# A nanobody against the RGS domain of RGS7

The starting design is a 119-residue nanobody (VHH) that sets all three CDRs and part of its framework against the RGS domain of rat regulator of G-protein signaling 7 (RGS7). Nothing here was measured: every structure and outcome is a computed prediction.

Target sequence: GMDEALKDPVGREQFLKFLESEFSSENLRFWLAVEDLKKRPIREVPSRVQEIWQEFLAPGAPSAINLDSKSYDKTTQNVKEPGRYTFEDAQEHIYKLMKSDSYPRFIRSSAYQELL

Starting nanobody: EVQLVESGGGLVKPGGSLRLSCAASGFTVSNNNMFWFRQAPGKEREFVSAIRINGNTYYADSVKGRFTISRDNAKNSLYLQMNSLRAEDTAVYYCVTQGLLGSKYGWYWGQGTLVTVSS

Folding the sequences together gives this model.
């Protein structure tokens, strides 16, 4: 399933390329950035939170993700006191979005068949 | 309630043009990445074009140079200008966005508008 694909570097790269072909790769890139944030030394967390915010959520973000207003507002407040789990709610929403829609299309794609 | 309503489809000869419209309600088009997808008979849905929140546009290789995506924030609408149409462009075209709009996760799809390119 998607969890296995995300753990496998080859599977992850192919899923990323599929999402790039649908111009929705920001969803996976955001998800991965948040996973990386959870592993960083605590001193690096405030700066990395700002980088993720600016890339994916800030007004004018170059890789803006679609996030409902409730989750967006919650995340905006969380960024004011940055931590490893600042984006946990947003990350969960993006994961569910990919699992319910993009991933089923990926497994039917030629890119997935090349992994088999 | 989120709604995406496509219009502007029809029968057109090869080489012709059509302009598709998508009226959105329940959310703001300029605050969401917006997409056009299409589905030809017997085939899977495929990506056609996207316009991102920051205004950048993207196209599938098969339509690049012939199709132009745009939006009108005042009308809360998305458009697809289709020029130099070919038989292989025959499909139902869908206006699409993604996220948690209302109470469900996923990609939100309009009902579609049929484009037939035939002599």
């Amino acid at each position: 399933g998607m969890d296995e694909a995300l753990k496998d570097p080859v599977g992850r790269e192919q899923f990323l390329k599929f999402l790039e072909s649908e111009f929705s790769s920001e969803n996976l890139r955001f998800w991965l950035a948040v996973e990386d944030l959870k592993k960083r030394p605590i001193r690096e967390v405030p700066s990395r939170v700002q980088e993720i915010w600016q890339e994916f959520l800030a007004p004018g973000a170059p890789s803006a993700i679609n996030l409902d207003s409730k989750s967006y507002d919650k995340t905006t407040q969380n960024v004011k006191e940055p931590g490893r789990y600042t984006f946990e709610d947003a990350q969960e929403h993006i994961y569910k979005l990919m699992k319910s829609d993009s991933y089923p299309r990926f497994i039917r794609s030629s890119a997935y068949q090349e992994l088999l | 309630e989120v709604q995406l309503v496509e219009s502007g489809g029809g029968l057109v000869k090869p080489g012709g043009s059509l302009r598709l419209s998508c009226a959105a309600s329940g959310f703001t088009v300029s605050n969401n990445n917006m997409f056009w997808f299409r589905q030809a008979p017997g085939k899977e849905r495929e990506f056609v074009s996207a316009i991102r929140i920051n205004g950048n546009t993207y196209y599938a290789d098969s339509v690049k140079g012939r199709f132009t995506i745009s939006r009108d924030n005042a009308k809360n609408s998305l458009y697809l200008q289709m020029n130099s149409l070919r038989a292989e462009d025959t499909a139902v075209y869908y206006c699409v966005t993604q996220g948690l709009l209302g109470s469900k996760y996923g990609w939100y799809w309009g009902q579609g508008t049929l484009v037939t390119v035939s002599s």

Residues are numbered sequentially along each chain, without an antibody numbering scheme. In CDR1, Asn32 and Asn33 meet a target loop at Asn66, while Ile53 of CDR2 rests against Ala64 in the same loop. Binder Arg52 forms a salt bridge with target Glu26, and binder Phe37, Phe47 and Tyr58 cover target Glu22 and Phe23. In CDR3, Gln98 reaches target Asn27 and Asn66, while Tyr105 and Trp107 lie along the target from His93 to Asp101. Framework Glu44 pairs with target Arg108.

Each trial is built on, and compared with, the best design so far, called the template.

## 1. Arg52→Val

Arg52→Val in CDR2 gives a large predicted loss. The arginine pairs with target Glu26 and donates a hydrogen bond to the backbone of target Phe23. A short, nonpolar valine can do neither, which may be why the variant has no reliable placement on the target. The starting design remains the template.

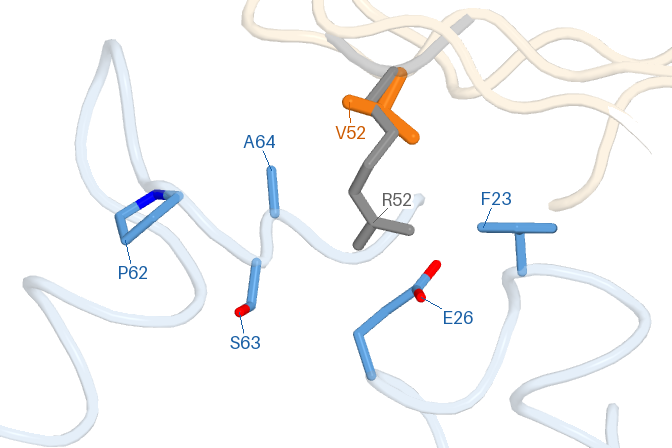
Arg52→Val, with the variant laid onto the template's pose, showing the old side chain in gray, the new one in orange, and target residues including Phe23 and Glu26 in blue. Throughout, dashed lines are the polar contacts of just the one model drawn; a bond that most other predictions lack is treated as absent in the text.

## 2. Asn54→Thr

With Asn54→Thr, also in CDR2, the nanobody is a poorer predicted binder. The asparagine only grazes target Gly60, Ala61 and Pro62, yet the threonine variant cannot be docked with confidence. Such light contacts do not explain the result. Asn54 stays.

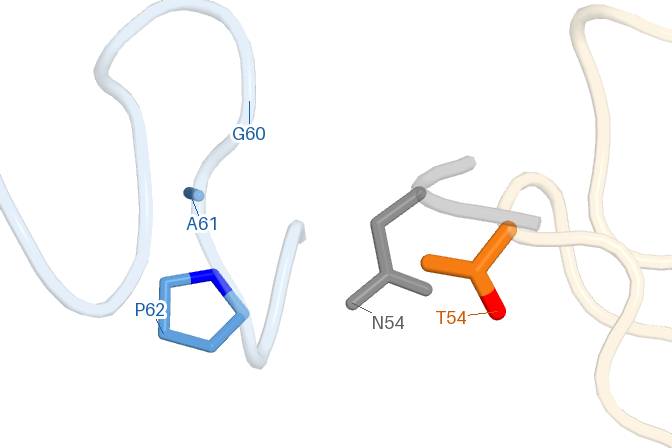
Asn54→Thr beside target Gly60, Ala61 and Pro62.

## 3. Leu100→Pro

Leu100→Pro in CDR3 leaves predicted binding essentially unchanged. Either side chain rests against target Asp68. Elsewhere, binder Trp109 picks up contact with target Arg105, while binder Asn33 stops packing against target Asn66. The hydrogen bonds from binder Gln98 to target Asn27 and from binder Tyr105 to target His93 also disappear. With no net advantage, the proline is not carried forward.

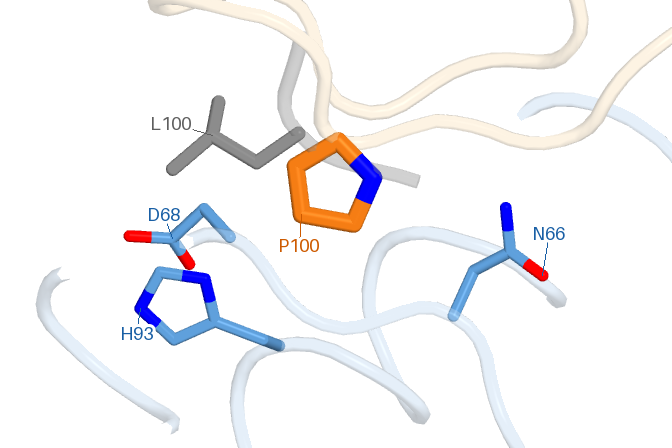
Leu100→Pro with target Asn66, Asp68 and His93.

## 4. Asn33→Arg

The CDR1 substitution Asn33→Arg makes a much poorer predicted binder. Asn33 hydrogen-bonds to target Glu26, Asn66 and the backbone of Ala64, bridging a helix and a loop. Arginine might seem a natural partner for that glutamate, but the variant finds no convincing pose. The site probably depends on the short reach and geometry of the amide, and the template keeps it.

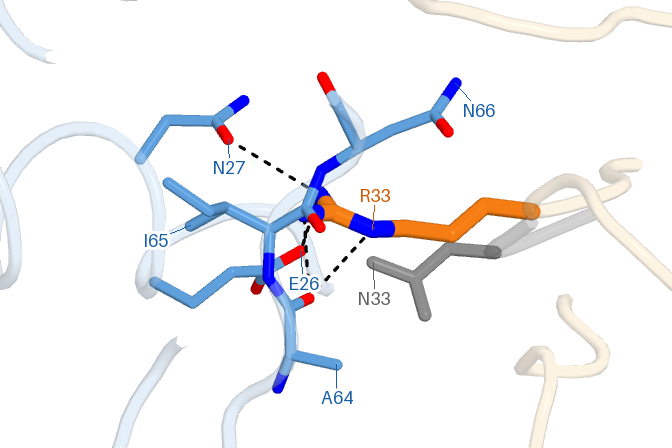
Asn33→Arg among target Glu26, Asn27, Ala64 and Asn66.

## 5. Asn32→Gly and Tyr59→Val

Combining Asn32→Gly in CDR1 with Tyr59→Val in CDR2 brings a predicted loss. Asn32 lies against target Asn66 and hydrogen-bonds to it, whereas Tyr59 only brushes target Phe23. The variant's placement is uncertain. Removing the side chain at position 32 is a plausible cause, but the two effects cannot be separated. Neither substitution is kept.

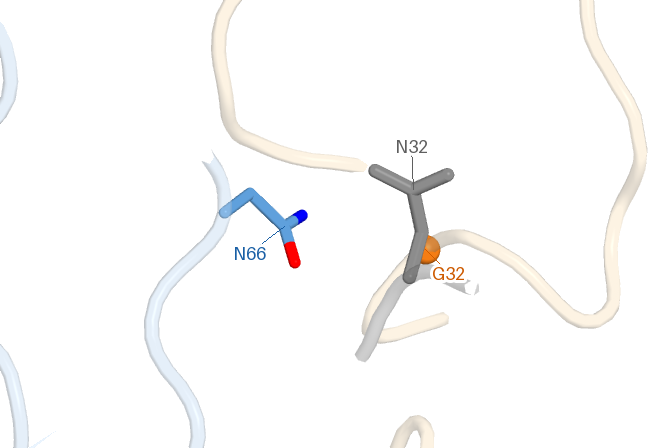
Asn32→Gly next to target Asn66.

## 6. Ile53→Val

Ile53→Val in CDR2 produces a large predicted loss. Isoleucine makes a nonpolar contact with target Ala64, and with valine, just one carbon smaller, no dependable pose emerges. This suggests a closely fitted contact, although the effect is larger than that contact alone would lead one to expect. Ile53 is retained.

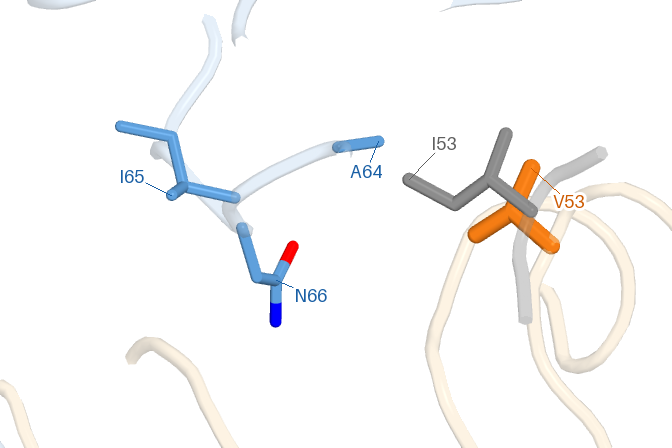
Ile53→Val beside target Ala64, Ile65 and Asn66.

## 7. Asn32→Tyr and Tyr58→Asn

Together, Asn32→Tyr in CDR1 and Tyr58→Asn in CDR2 make a much better predicted binder. Tyr32 still lies against target Asn66, though without the former hydrogen bond, and Asn58 keeps the contact with target Phe23. Binder Trp107 loses its packing against target Leu97.

An aromatic ring may offer the target's Asn66 amide a broader surface, but the contacts do not clearly account for the gain, and neither substitution can be credited alone. This double variant becomes the template.

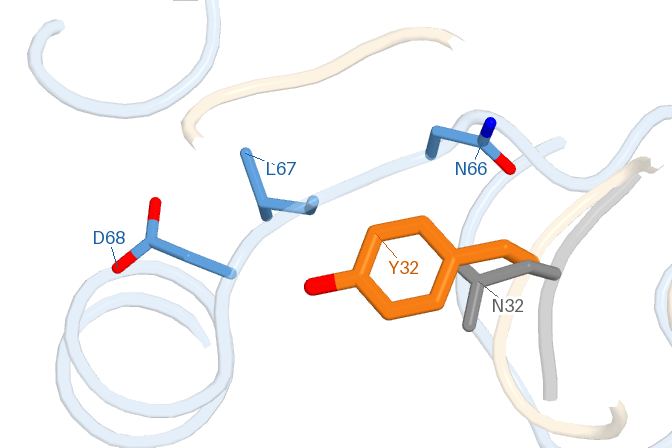
Asn32→Tyr with target Asn66, Leu67 and Asp68.

## 8. Tyr32→Glu and Tyr105→Arg

A large predicted loss follows when Tyr32→Glu in CDR1 is paired with Tyr105→Arg in CDR3. Glu32 hardly reaches target Asn66. Tyr105 lies against target His93 and Lys96 and hydrogen-bonds to the histidine, whereas Arg105 finds no lasting partner, perhaps because a positive charge is unwelcome near the lysine.

Binder Asn33 also loses hydrogen bonds to target Glu26, Ala64 and Asn66, so the disturbance extends beyond the substituted residues. Either change could be responsible, and both are dropped.

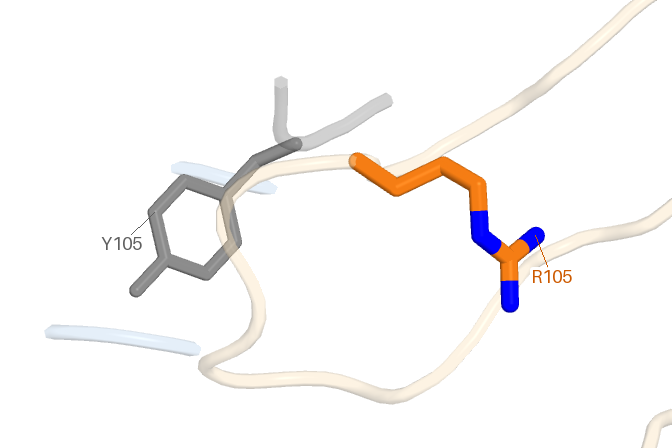
Tyr105→Arg, with the old binder laid onto the new pose and no target residue near enough to be drawn.

## 9. Asn33→Asp

Asn33→Asp in CDR1 yields a far poorer predicted binder, with no well-defined pose. Aspartate has nearly the shape of asparagine, but its side chain cannot donate hydrogen bonds, and it would put a negative charge beside target Glu26. Taken with the arginine result, this suggests that the site needs both small size and a neutral hydrogen-bond donor. The template is unchanged.

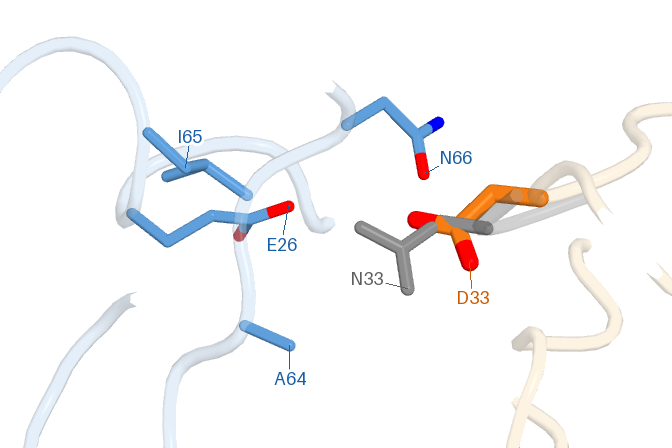
Asn33→Asp among target Glu26, Ala64, Ile65 and Asn66.

## 10. Arg52→Lys

Arg52→Lys in CDR2 gives a predicted gain. Lysine preserves the salt bridge to target Glu26 and the hydrogen bond to the backbone of target Phe23, and it adds packing against that phenylalanine. Set beside the valine result, this points to a need for a long, positively charged side chain, with the slimmer lysine apparently fitting better. Lys52 joins the template.

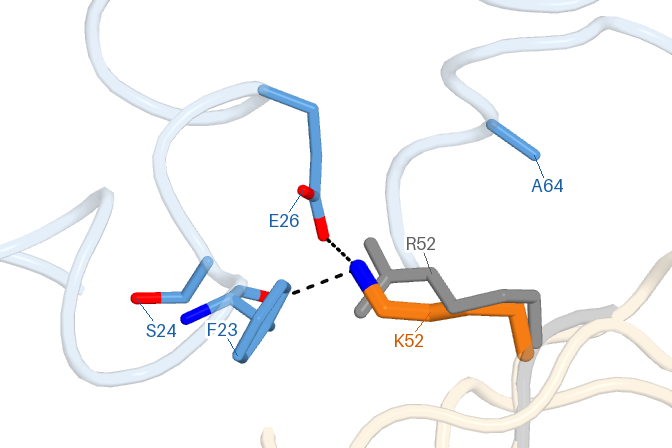
Arg52→Lys with target Phe23, Ser24, Glu26 and Ala64.

## 11. Gln98→Arg

With Gln98→Arg in CDR3, the design is a much poorer predicted binder. Arginine keeps the main-chain hydrogen bond to target Asn66 and the contact with target Leu97. It gives up the hydrogen bond to target Asn27 and the packing against Asn66, instead touching target Ser24 and forming a salt bridge with Glu26.

Meanwhile, binder Trp109 loses the hydrogen bond and packing it has with target Asp101 in the template. The bulkier residue may shift the surrounding interface at a cost that the new salt bridge cannot repay. It is not adopted.

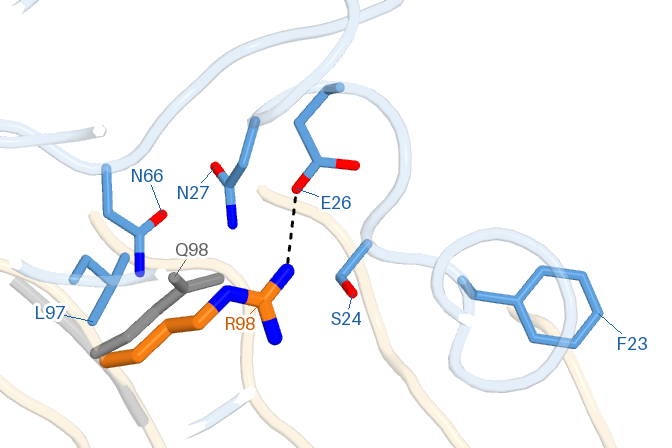
Gln98→Arg among target Ser24, Glu26, Asn27, Asn66 and Leu97.

## 12. Gln98→Gly

With Gln98→Gly at the same position, the design is a better predicted binder. The main-chain hydrogen bond to target Asn66 survives, while the glutamine's other contacts go, as does the hydrogen bond from binder Tyr105 to target His93. Lost contacts do not explain a gain, but glycine may relieve crowding or let CDR3 adopt a more comfortable conformation. Gly98 is carried forward.

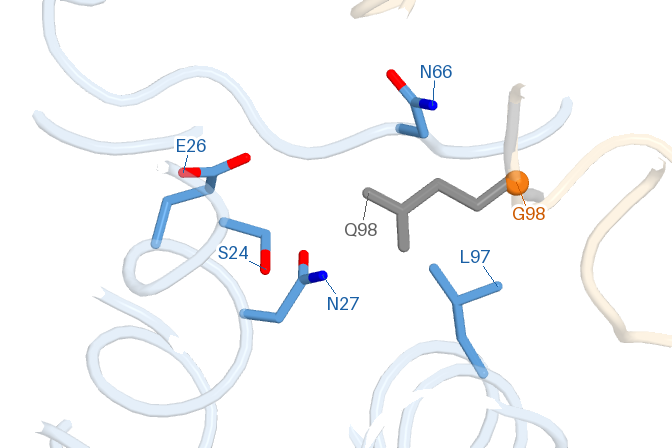
Gln98→Gly with target Ser24, Glu26, Asn27, Asn66 and Leu97.

## 13. Ile53→Phe

Ile53→Phe in CDR2 results in a large predicted loss. Where isoleucine sits against target Ala64, phenylalanine leaves the complex without a trustworthy pose. Both a smaller and a larger nonpolar residue fare badly, so shape seems to matter here beyond simple hydrophobicity. The isoleucine stays.

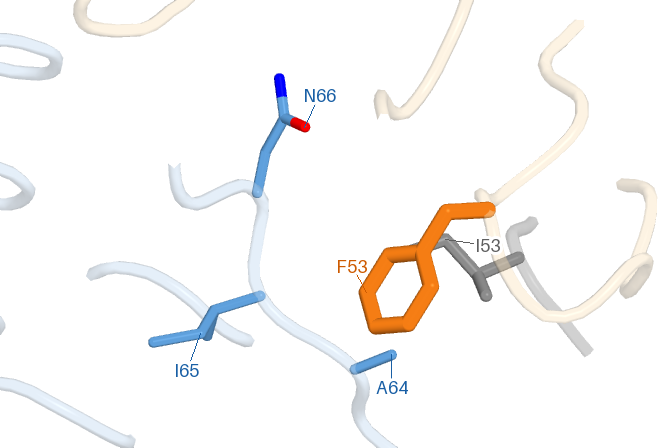
Ile53→Phe beside target Ala64, Ile65 and Asn66.

## 14. Phe35→Leu

Phe35→Leu, at the end of CDR1, makes a poorer predicted binder. The ring rests on target Ser24, whereas leucine only skims target Glu22. Binder Lys52 also stops packing against target Phe23, although binder Tyr105 regains its hydrogen bond to target His93. Leucine probably underfills this part of the interface, and the template keeps Phe35.

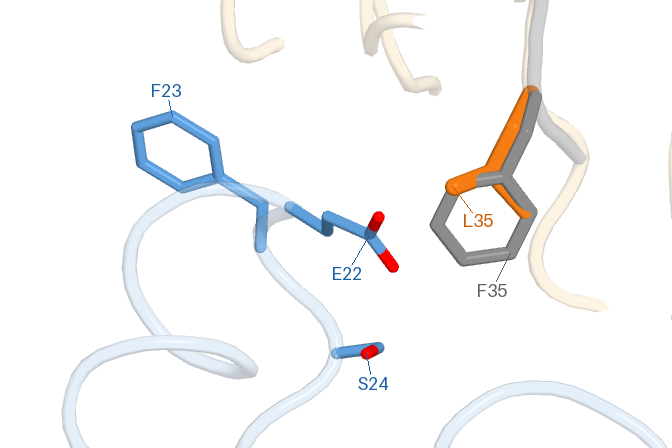
Phe35→Leu near target Glu22, Phe23 and Ser24.

## 15. Gly98→Arg and Lys104→Glu

Gly98→Arg and Lys104→Glu, both in CDR3, together cause a large predicted loss. Arg98 keeps the main-chain bond to target Asn66 and adds a salt bridge to target Glu22, a hydrogen bond to Ser24 and packing against Leu97. However, it also approaches the positive charge of target Arg105, and binder Phe35 loses its contact with target Ser24.

Binder position 104 makes no persistent contact as either lysine or glutamate. Trial 11 makes the arginine the likelier cause, though a contribution from Glu104 cannot be excluded. Neither is kept.

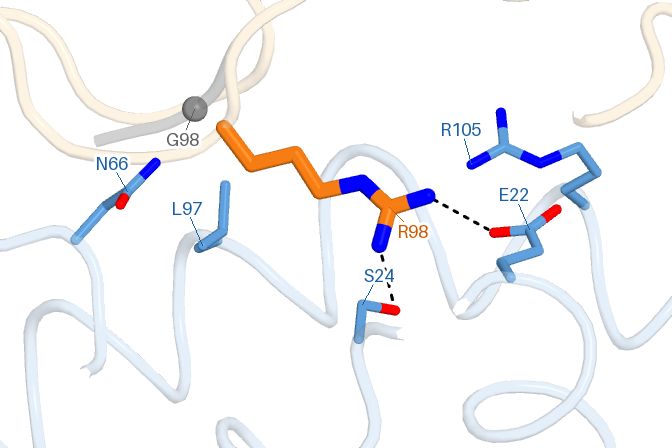
Gly98→Arg among target Glu22, Ser24, Asn66, Leu97 and Arg105.

## 16. Tyr32→Met and Tyr105→Phe

Tyr32→Met in CDR1 with Tyr105→Phe in CDR3 amounts to a predicted loss. Methionine still lies against target Asn66, and phenylalanine keeps the contacts with target His93 and Lys96 while also reaching Leu97. Binder Asn33 even recovers a hydrogen bond to target Asn66. These contacts do not explain the outcome, and it cannot be assigned to either substitution. Both tyrosines remain.

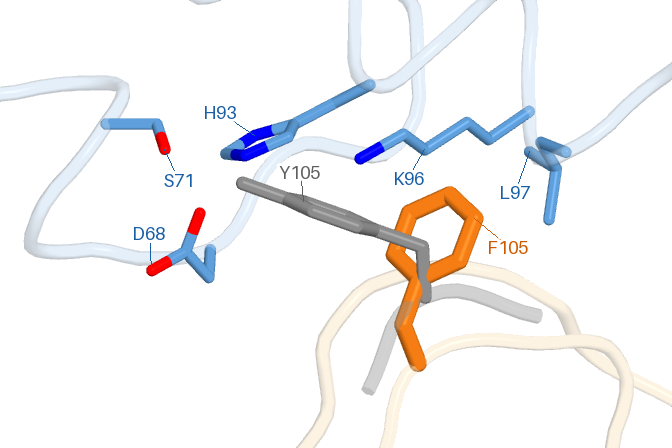
Tyr105→Phe with target residues including His93, Lys96 and Leu97.

## The resulting design and what the target favors

The best design overall is the template from trial 12, a much better predicted binder than the start, with a confidently modelled interface. It carries Asn32→Tyr, Arg52→Lys, Tyr58→Asn and Gln98→Gly.

Final nanobody: EVQLVESGGGLVKPGGSLRLSCAASGFTVSNYNMFWFRQAPGKEREFVSAIKINGNTNYADSVKGRFTISRDNAKNSLYLQMNSLRAEDTAVYYCVTGGLLGSKYGWYWGQGTLVTVSS

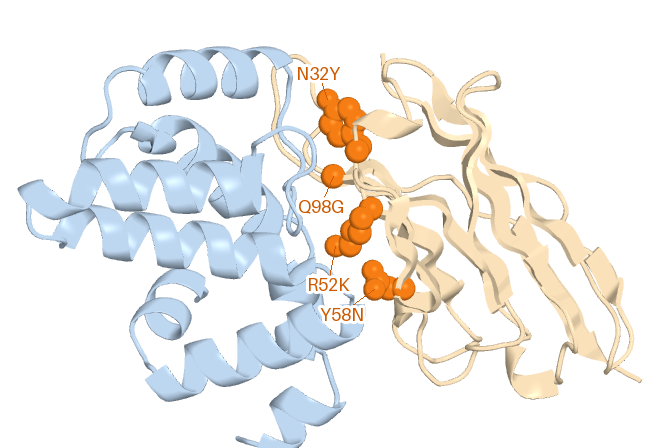
The whole final complex, with the target in pale blue, the binder in pale orange and the side chains that differ from the start as orange spheres.

The predictions favor a close fit around the target loop from Ala64 to Asn66. On the binder, that means a small neutral amide at position 33, isoleucine at 53 and glycine at 98, whose main chain joins binder Thr97 in hydrogen-bonding to target Asn66. Target Glu26 is best met by a positive charge from binder position 52, with lysine preferred to arginine. Binder Tyr32 and Asn58 are favored as a pair.

Around this polar center, the modelled interface is largely aromatic. Binder Phe35, Phe37 and Phe47 cover target Glu22 to Ser24, while binder Tyr105, Trp107 and Trp109 follow the target from His93 to Asp101. Of these, only Phe35 is tested alone, and its ring is preferred to leucine. The salt bridge from binder Glu44 to target Arg108 is present but untested.

The predictions argue against arginine or aspartate at binder position 33, a short nonpolar residue at 52, resizing Ile53, and arginine at 98. On this surface they appear to reward side chains of suitable size and charge more than added contacts.